# Side-chain swaps in a minibinder for a longin domain

A methionine on a beta strand lies in the middle of this binding site, flanked by helices and close to an acidic loop. It belongs to the target, a longin domain-containing protein from Protostomia, which we approach with a 90-residue minibinder. All structures and binding effects here come from computation, and none has been measured in a laboratory.

Target sequence: MALMTMIARFVDGLPLVGTMQEDEQSGRSILEYQNQAKLLFRKLGPNSPTRCSIETGPYLFHYLIEHDVCYLVMCDKMFSKRIAFNYLEDIAQEFHNNYGRRVNTVTRPYAFIEFDIYIQKARKALTDRRRNINTINNQLQDVQRIM

Starting binder: SREEEDRRELAYLLVRFFFNRYGGDSSSVLVSRKAFVRGRFQFDSDFSSFDPDEFLDRLTHYPIEDEDGRYRVSYRTMDDGSLELRLSED

This is the structural model for those sequences.
């Protein structure tokens, strides 16, 4: 499950898009992981990998760096890395197309908060793809058991 | 002052966020008090004391002006404590 998405400027870690998380039972812990992601953004530098997965408690951070912007998603550990990076690539393409020229000129955090709408659409599509994969895997497990 | 301008900009950011996420075609949006407080803490690092009603009152004294026109934010606290945010043309 994709639990949190964050977008920040690479050079200084300035938050560019914030989104409100829907997990009501872990609202306090989401804020803690949000702060961990902010610390990660400030630690990234020219020698950091442009694609990386980082374990943080029961979750994984996946991040992608493109065009001076960092795109991060937090998922539970069972979530497919391939699907998570496809999601990040989709997010990065749309964000760059709409806001890429303004990234280096903004000075206030969350300047592109309207992008939240696209993030929510992309998350819904991501959830539907995950369910389809899990259904196929369960069917293969049943066949293997019979054999 | 700088602090008043920063708080006004944060209030405007939250209104933009809630109308963008939940407003659709409507000029009003219903936001739970919990969601409003959570949005404030997710978009701001200042953890000082916070009263949603006092925070929203700052917006209702200052119209919002953009390329589409000049607007006022108003709000009403519902019986269950949720907040109805409304934009109207000034």
């Amino acid at each position: 499950m994709a639990l949190m998405t964050m977008i920040a400027r690479f050079v200084d870690g300035l938050p560019l898009v914030g989104t409100m998380q829907e997990d009501e039972q872990s609202g306090r812990s989401i804020l803690e992981y949000q702060n961990q992601a902010k610390l990660l953004f400030r630690k990234l530098g020219p020698n950091s990998p442009t694609r990386c997965s980082i374990e943080t408690g029961p979750y994984l951070f996946h991040y992608l760096i493109e065009h001076d912007v960092c795109y991060l998603v937090m998922c539970d550990k069972m979530f497919s890395k391939r699907i998570a990076f496809n999601y990040l690539e989709d997010i990065a393409q749309e964000f760059h197309n709409n806001y890429g020229r303004r990234v280096n000129t903004v000075t206030r955090p969350y300047a592109f908060i309207e992008f939240d709408i696209y993030i929510q659409k992309a998350r819904k599509a991501l959830t539907d793809r995950r369910r389809n994969i899990n259904t196929i895997n369960n069917q293969l497990q049943d066949v293997q058991r019979i054999m | 002052s700088r602090e008043e301008e920063d708080r006004r900009e944060l209030a405007y950011l939250l209104v933009r966020f809630f109308f963008n996420r939940y407003g659709g075609d409507s000029s009003s949006v219903l936001v739970s008090r919990k969601a409003f407080v959570r949005g404030r803490f997710q978009f701001d690092s200042d953890f000082s004391s916070f009263d949603p009603d006092e925070f929203l009152d700052r917006l209702t004294h200052y119209p919002i002006e953009d390329e589409d026109g000049r607007y006022r934010v108003s709000y009403r606290t519902m019986d269950d404590g949720s907040l109805e945010l409304r934009l109207s043309e000034d």

The starting design meets the target with its first two helices and is the current lead as we begin. Every swap is in the binder, and each variant is built from the current lead and compared with it.

## Arg16 to Met, Lys34 to Asp, Arg38 to Ser and Phe43 to Ser

Problem: How is predicted binding affected by these four swaps?

Solution: Negatively, and the variant has no reliable bound structure. In the current lead, Arg16 forms a salt bridge with target Glu114, while Lys34 just grazes target Glu24. Arg38 rests on target Met20 and hydrogen-bonds to the backbone of Gln21, and Phe43 lies against target Gly18, Tyr110 and Ile113. Removing positive charges and an aromatic ring could be costly on this acidic, partly oily surface, but no single swap can be blamed.

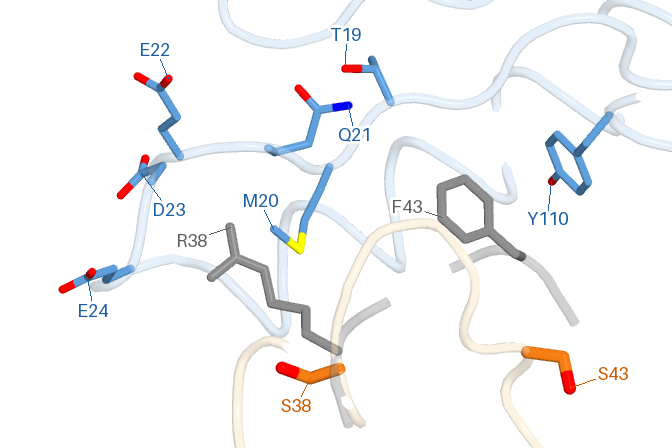
Phe43 to Ser and Arg38 to Ser, laid onto the earlier pose near target Met20, Gln21 and Tyr110, with old side chains gray, new ones orange and target residues blue. Only one of the repeated predictions is pictured each time, with dashes for its possible hydrogen bonds; the text goes by what most predictions agree on, which may be fewer bonds.

## Glu9 to Asp and Phe17 to Tyr

Problem: If the binder carried this pair, would its predicted binding get stronger?

Solution: No, it would weaken instead. Both swaps are in the first helix, where Glu9 pairs with target Arg108 and Phe17 touches target Met20, Ile113 and Asp116. Aspartate shortens the acid's reach, and tyrosine adds a hydroxyl that needs room. With no dependable placement for the variant, their effects cannot be separated.

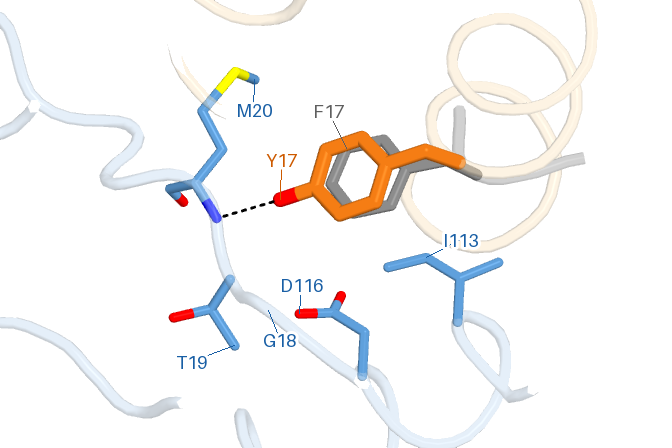
Phe17 to Tyr beside target Met20, Ile113 and Asp116.

## Arg21 to Asn

Problem: Does Arg21 to Asn weaken predicted binding?

Solution: Yes, it does. From the first helix, Arg21 makes a salt bridge with target Asp116, hydrogen-bonds to the backbone of Met20 and leans on Gln120. Asparagine is neutral and probably too short to link the target's strand and helix this way. The variant finds no convincing fit.

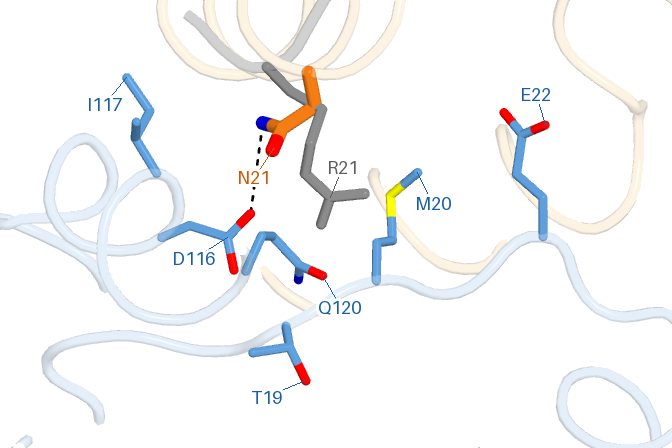
Arg21 to Asn near target Met20, Asp116 and Gln120.

## Phe17 to Asn and Arg38 to Glu

Problem: Should these swaps go into the affinity-maturation round?

Solution: No; they seem to undermine predicted binding, and the bound arrangement becomes uncertain. Phe17 and Arg38 both touch target Met20, from different helices. Asparagine gives up the ring's hydrophobic surface, while glutamate brings negative charge toward the target's loop of Glu22, Asp23 and Glu24. Either could account for the loss.

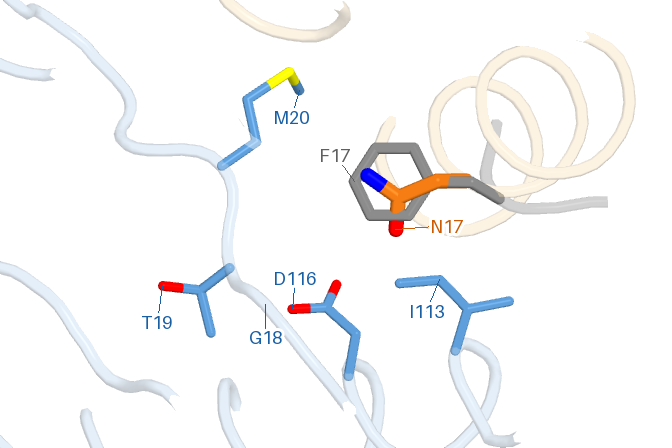
Phe17 to Asn near target Met20, Ile113 and Asp116.

## Leu13 to Met

Problem: In which direction does Leu13 to Met push predicted binding?

Solution: Downward. Leu13, in the first helix, nestles against target Tyr110 and Ile113. Methionine is also hydrophobic, but longer and more flexible, so this spot may prefer a compact, branched side chain. There is no trustworthy model of the complex to check that against.

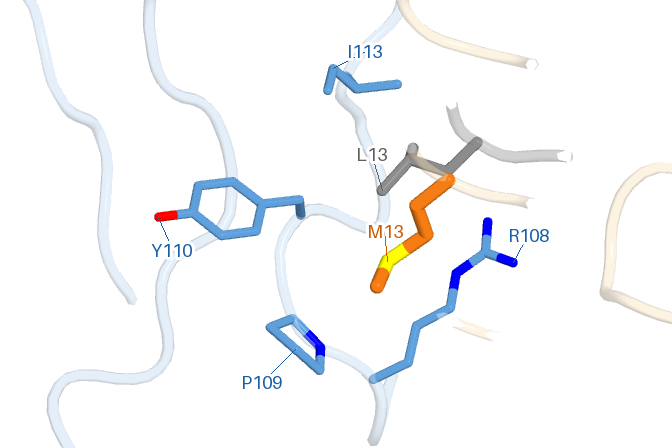
Leu13 to Met beside target Tyr110 and Ile113.

## Leu13 to Val, Phe17 to Tyr, Gln42 to Phe and Glu67 to Ser

Problem: Do these four swaps compromise recognition of the target?

Solution: No, predicted recognition improves, and this variant becomes the current lead. In the second helix, Gln42 touched target Met20 and Leu31. Phe42 keeps those neighbors, spreads over Met4, Gly18, Thr19 and Gln34, and retains a backbone hydrogen bond to Gln34. A ring plausibly suits this largely nonpolar patch better than an amide.

Val13 still meets target Tyr110 and Ile113, and Tyr17 hydrogen-bonds to the backbone of target Met20, so tyrosine is acceptable in this company. Position 67, in a loop, makes no lasting contact before or after.

The binder also shifts. Arg16 and Asn20 let go of target Glu114, Arg38 gains a salt bridge with target Glu22, and Arg21 comes near the like charge of target Arg123. The credit belongs to the combination.

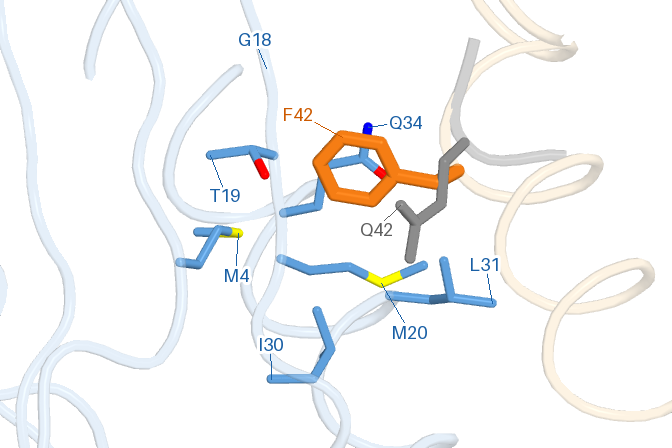
Gln42 to Phe among target Met4, Gly18, Thr19, Met20, Leu31 and Gln34.

## Arg16 to Glu

Problem: How is predicted binding affected by Arg16 to Glu?

Solution: Negatively, and by a lot. Arg16 has already lost its salt bridge, but still lies against target Ile113. Glutamate offers less hydrocarbon for that contact and may be repelled by nearby target Glu114. The variant cannot be placed with confidence.

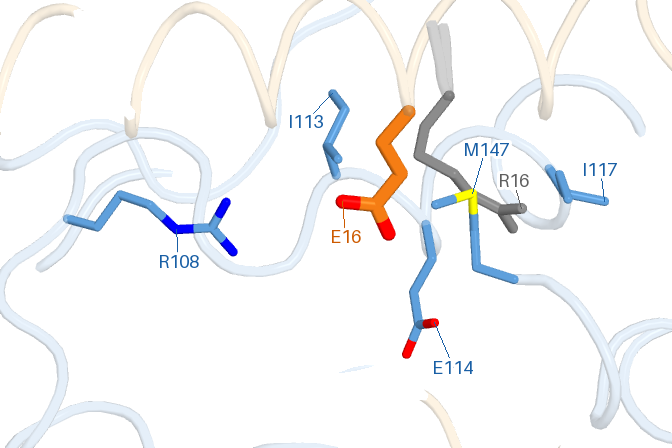
Arg16 to Glu near target Ile113 and Glu114.

## Gly39 to Ala and Glu54 to Asp

Problem: If the binder carried this pair, would its predicted binding get stronger?

Solution: No, it would stay about the same, so neither swap is kept. Position 39 in the second helix only brushes target Met20 as either residue, and position 54 in the third helix has no steady contact. Elsewhere, Arg21 replaces Arg38 as the salt-bridge partner of target Glu22. Binder Tyr22 gains a hydrogen bond to that glutamate, and binder Asn20 gains one to the backbone of target Ile113. The reshuffle brings no clear benefit.

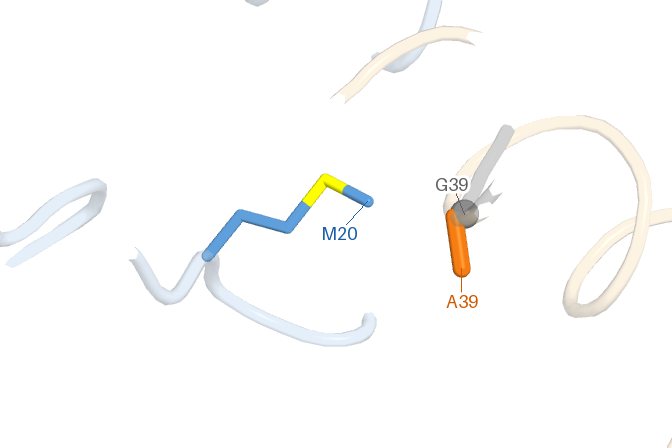
Gly39 to Ala beside target Met20.

## Phe41 to Glu

Problem: Does Phe41 to Glu weaken predicted binding?

Solution: No, binding looks unaffected, and the current lead stays. Both side chains touch target Leu31 from the second helix, and the variant adds a hydrogen bond from binder Tyr22 to target Glu22. Tolerance of such a drastic swap suggests that position 41 is at the rim, where a charge can stay in water.

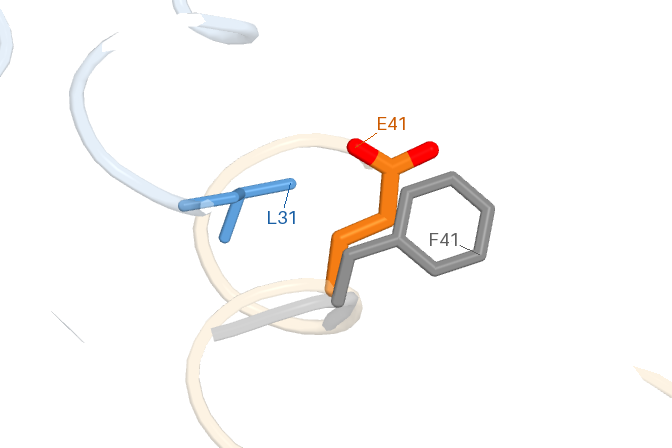
Phe41 to Glu beside target Leu31.

## Arg16 to Glu and Leu83 to Phe

Problem: Should this pair go into the affinity-maturation round?

Solution: No; it seems to undermine predicted binding severely, leaving no credible bound pose. Leu83 sits on the binder's fourth strand without a lasting target contact. Replacing Arg16, the neighbor of target Ile113, with glutamate causes a large drop by itself, and Phe83 shows no sign of rescuing it.

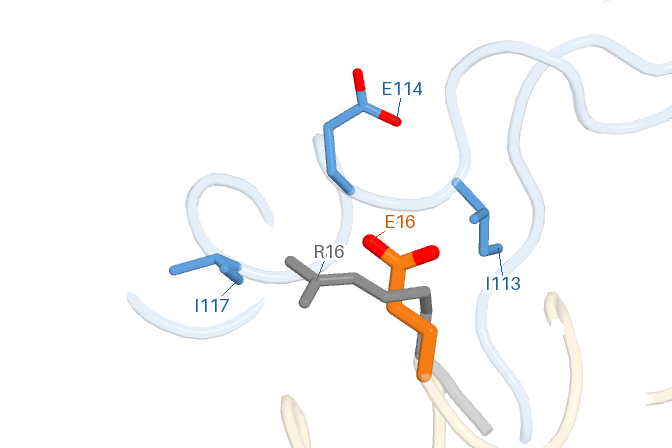
Arg16 to Glu near target Ile113, Glu114 and Ile117.

## Arg38 to Tyr and Ser45 to Gln

Problem: In which direction do these second-helix swaps push predicted binding?

Solution: Downward. Tyr38 keeps arginine's contact with target Gly27 but cannot form its salt bridge with Glu22. Gln45 trades serine's hydrogen bond to target Lys38 for contact with Pro109. Binder Arg21 and Lys34 newly touch target Gln120 and Glu24, respectively. The lost polar links may outweigh the added packing, though neither swap is tested alone.

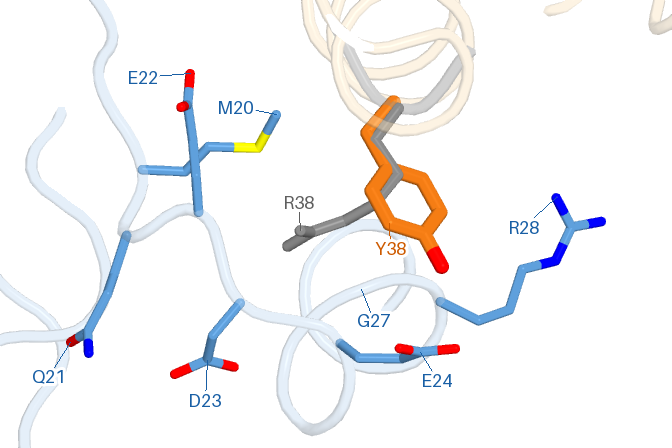
Arg38 to Tyr near target Glu22 and Gly27.

## Phe43 to Ile

Problem: Does Phe43 to Ile compromise recognition of the target?

Solution: Yes, predicted recognition is badly compromised. Phe43 reaches from the second helix to target Gly18, Tyr110 and Ile113. Glycine has no side chain, which leaves room for a flat ring that the shorter isoleucine probably cannot fill. No reliable complex emerges.

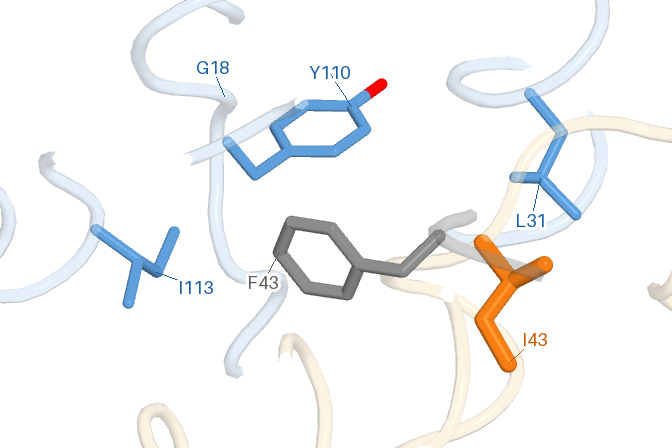
Phe43 to Ile among target Gly18, Tyr110 and Ile113.

## Phe42 to Leu

Problem: How is predicted binding affected by Phe42 to Leu?

Solution: Very negatively, with the binder's placement left in doubt. Phe42 spans the target from strand residues Met4, Gly18, Thr19 and Met20 to helix residues Leu31 and Gln34. Leucine is hydrophobic too, so the loss suggests that the ring's breadth and shape matter in the current lead.

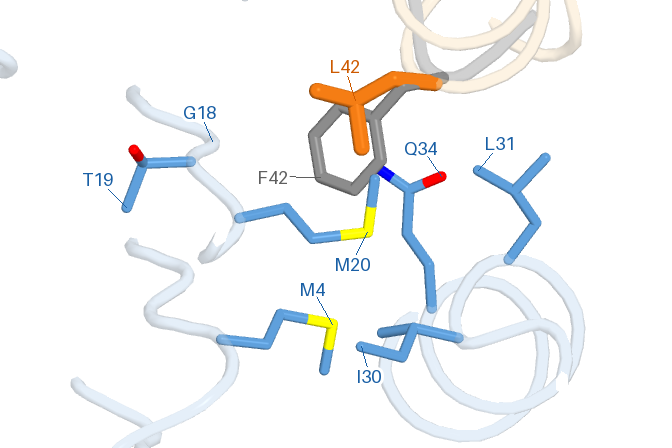
Phe42 to Leu among target Met4, Met20, Leu31 and Gln34.

## Arg21 to Ser, Phe43 to Met, Ser45 to Trp and Asp46 to Met

Problem: If the binder carried all four, would its predicted binding get stronger?

Solution: No, it would weaken sharply, and no dependable fit is found. Ser21 is unlikely to reproduce arginine's bonds to target Thr19, Met20 and Asp116. Met43 removes the ring beside target Tyr110, and bulky Trp45 replaces a serine hydrogen-bonded to target Lys38. Asp46, also in the second helix, has no steady contact in the current lead. Earlier single swaps make positions 21 and 43 suspects, but the blame cannot be divided.

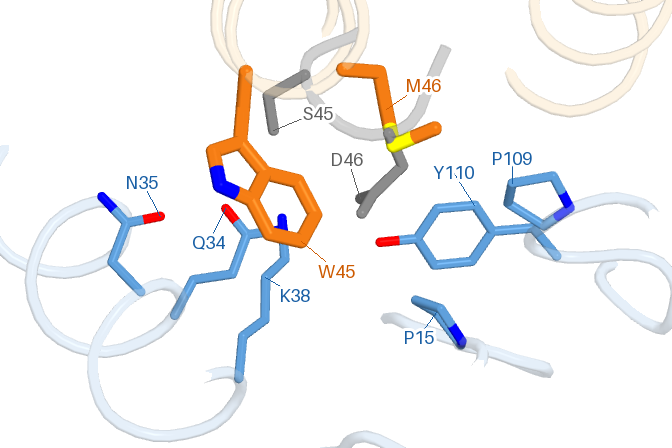
Ser45 to Trp and Asp46 to Met, laid onto the earlier pose near target Gln34, Lys38, Pro109 and Tyr110.

## Arg40 to Phe

Problem: Does Arg40 to Phe weaken predicted binding?

Solution: No, it strengthens it greatly, making this variant the current lead. Neither residue makes a lasting target contact, and the only interface change is the loss of Arg38's salt bridge with target Glu22. The contacts do not explain the gain. Phenylalanine might steady the second helix, which carries Phe42 and Phe43, but that is a guess.

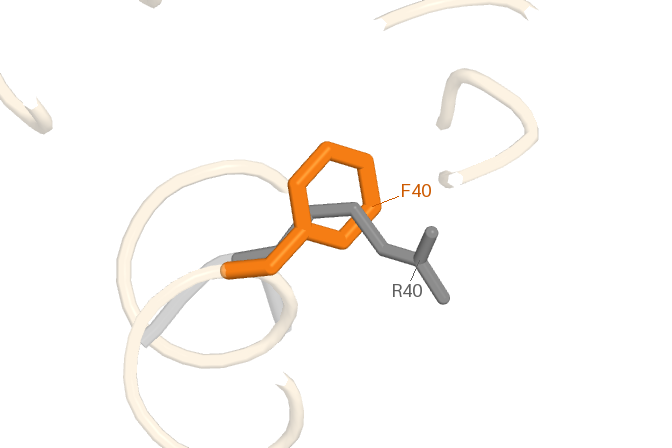
Arg40 to Phe, with no target residue close enough to be drawn.

## Lys34 to Arg and Ser48 to Gly

Problem: Should this pair go into the affinity-maturation round?

Solution: Yes; it seems to boost predicted binding, and the variant becomes the current lead. Lys34, in the second helix, had no steady hold on the target. Arg34 lies against target Glu24 and hydrogen-bonds to the backbones of Glu24 and Gln25, a good use of arginine's several hydrogen-bond donors. Loop position 48 makes no steady contact either way, though glycine's flexibility could also contribute.

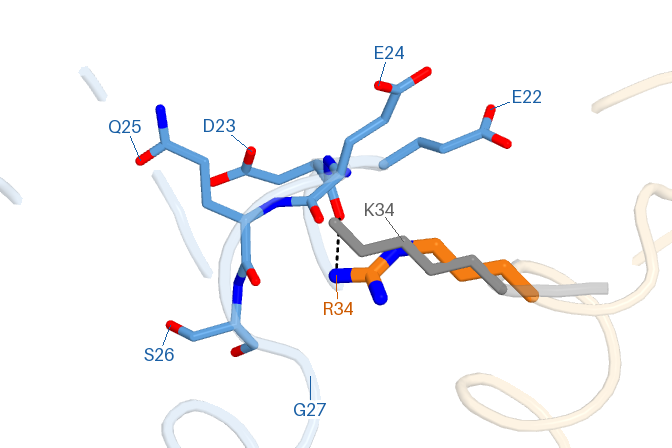
Lys34 to Arg beside target Glu24 and Gln25.

## The best design

That variant is the best overall, with a confidently modelled interface and far better predicted binding than the start. It carries Leu13 to Val, Phe17 to Tyr, Lys34 to Arg, Arg40 to Phe, Gln42 to Phe, Ser48 to Gly and Glu67 to Ser.

Final binder: SREEEDRRELAYVLVRYFFNRYGGDSSSVLVSRRAFVRGFFFFDSDFGSFDPDEFLDRLTHYPIEDSDGRYRVSYRTMDDGSLELRLSED

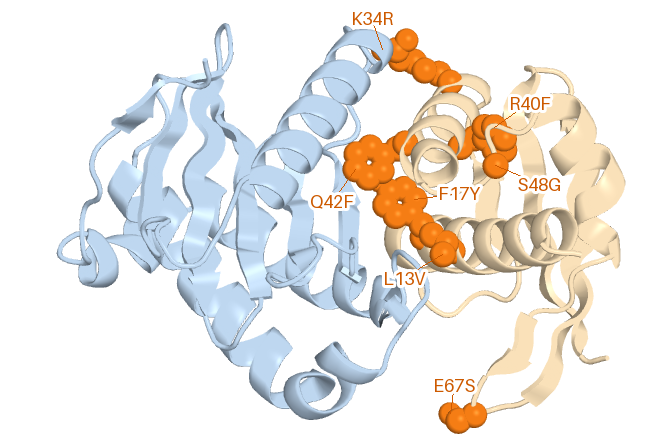
The whole final complex, with the target pale blue, the binder pale orange and the side chains that differ from the start as orange spheres.

## What this target wants

The predictions favor an aromatic center: binder Phe42 over the patch around target Met20 and Leu31, and Phe43 against target Gly18, Tyr110 and Ile113. Beside them, they favor a compact hydrophobic residue at binder position 13 and a ring at 17, where tyrosine can bond to the target's backbone.

Around that center, they favor arginines: Arg16 on target Ile113, Arg21 at target Asp116, and Arg34 and Arg38 along the acidic loop, though the evidence for those two comes from combined swaps. In the final model, binder Ser45 and Asp46 also engage target Lys38. Phe40 is strongly favored despite having no steady contact, while position 41 tolerates either a ring or an acid.

The predictions argue against smaller aliphatic replacements for the rings at 42 and 43, methionine at 13, glutamate at 16, and a short neutral side chain at 21.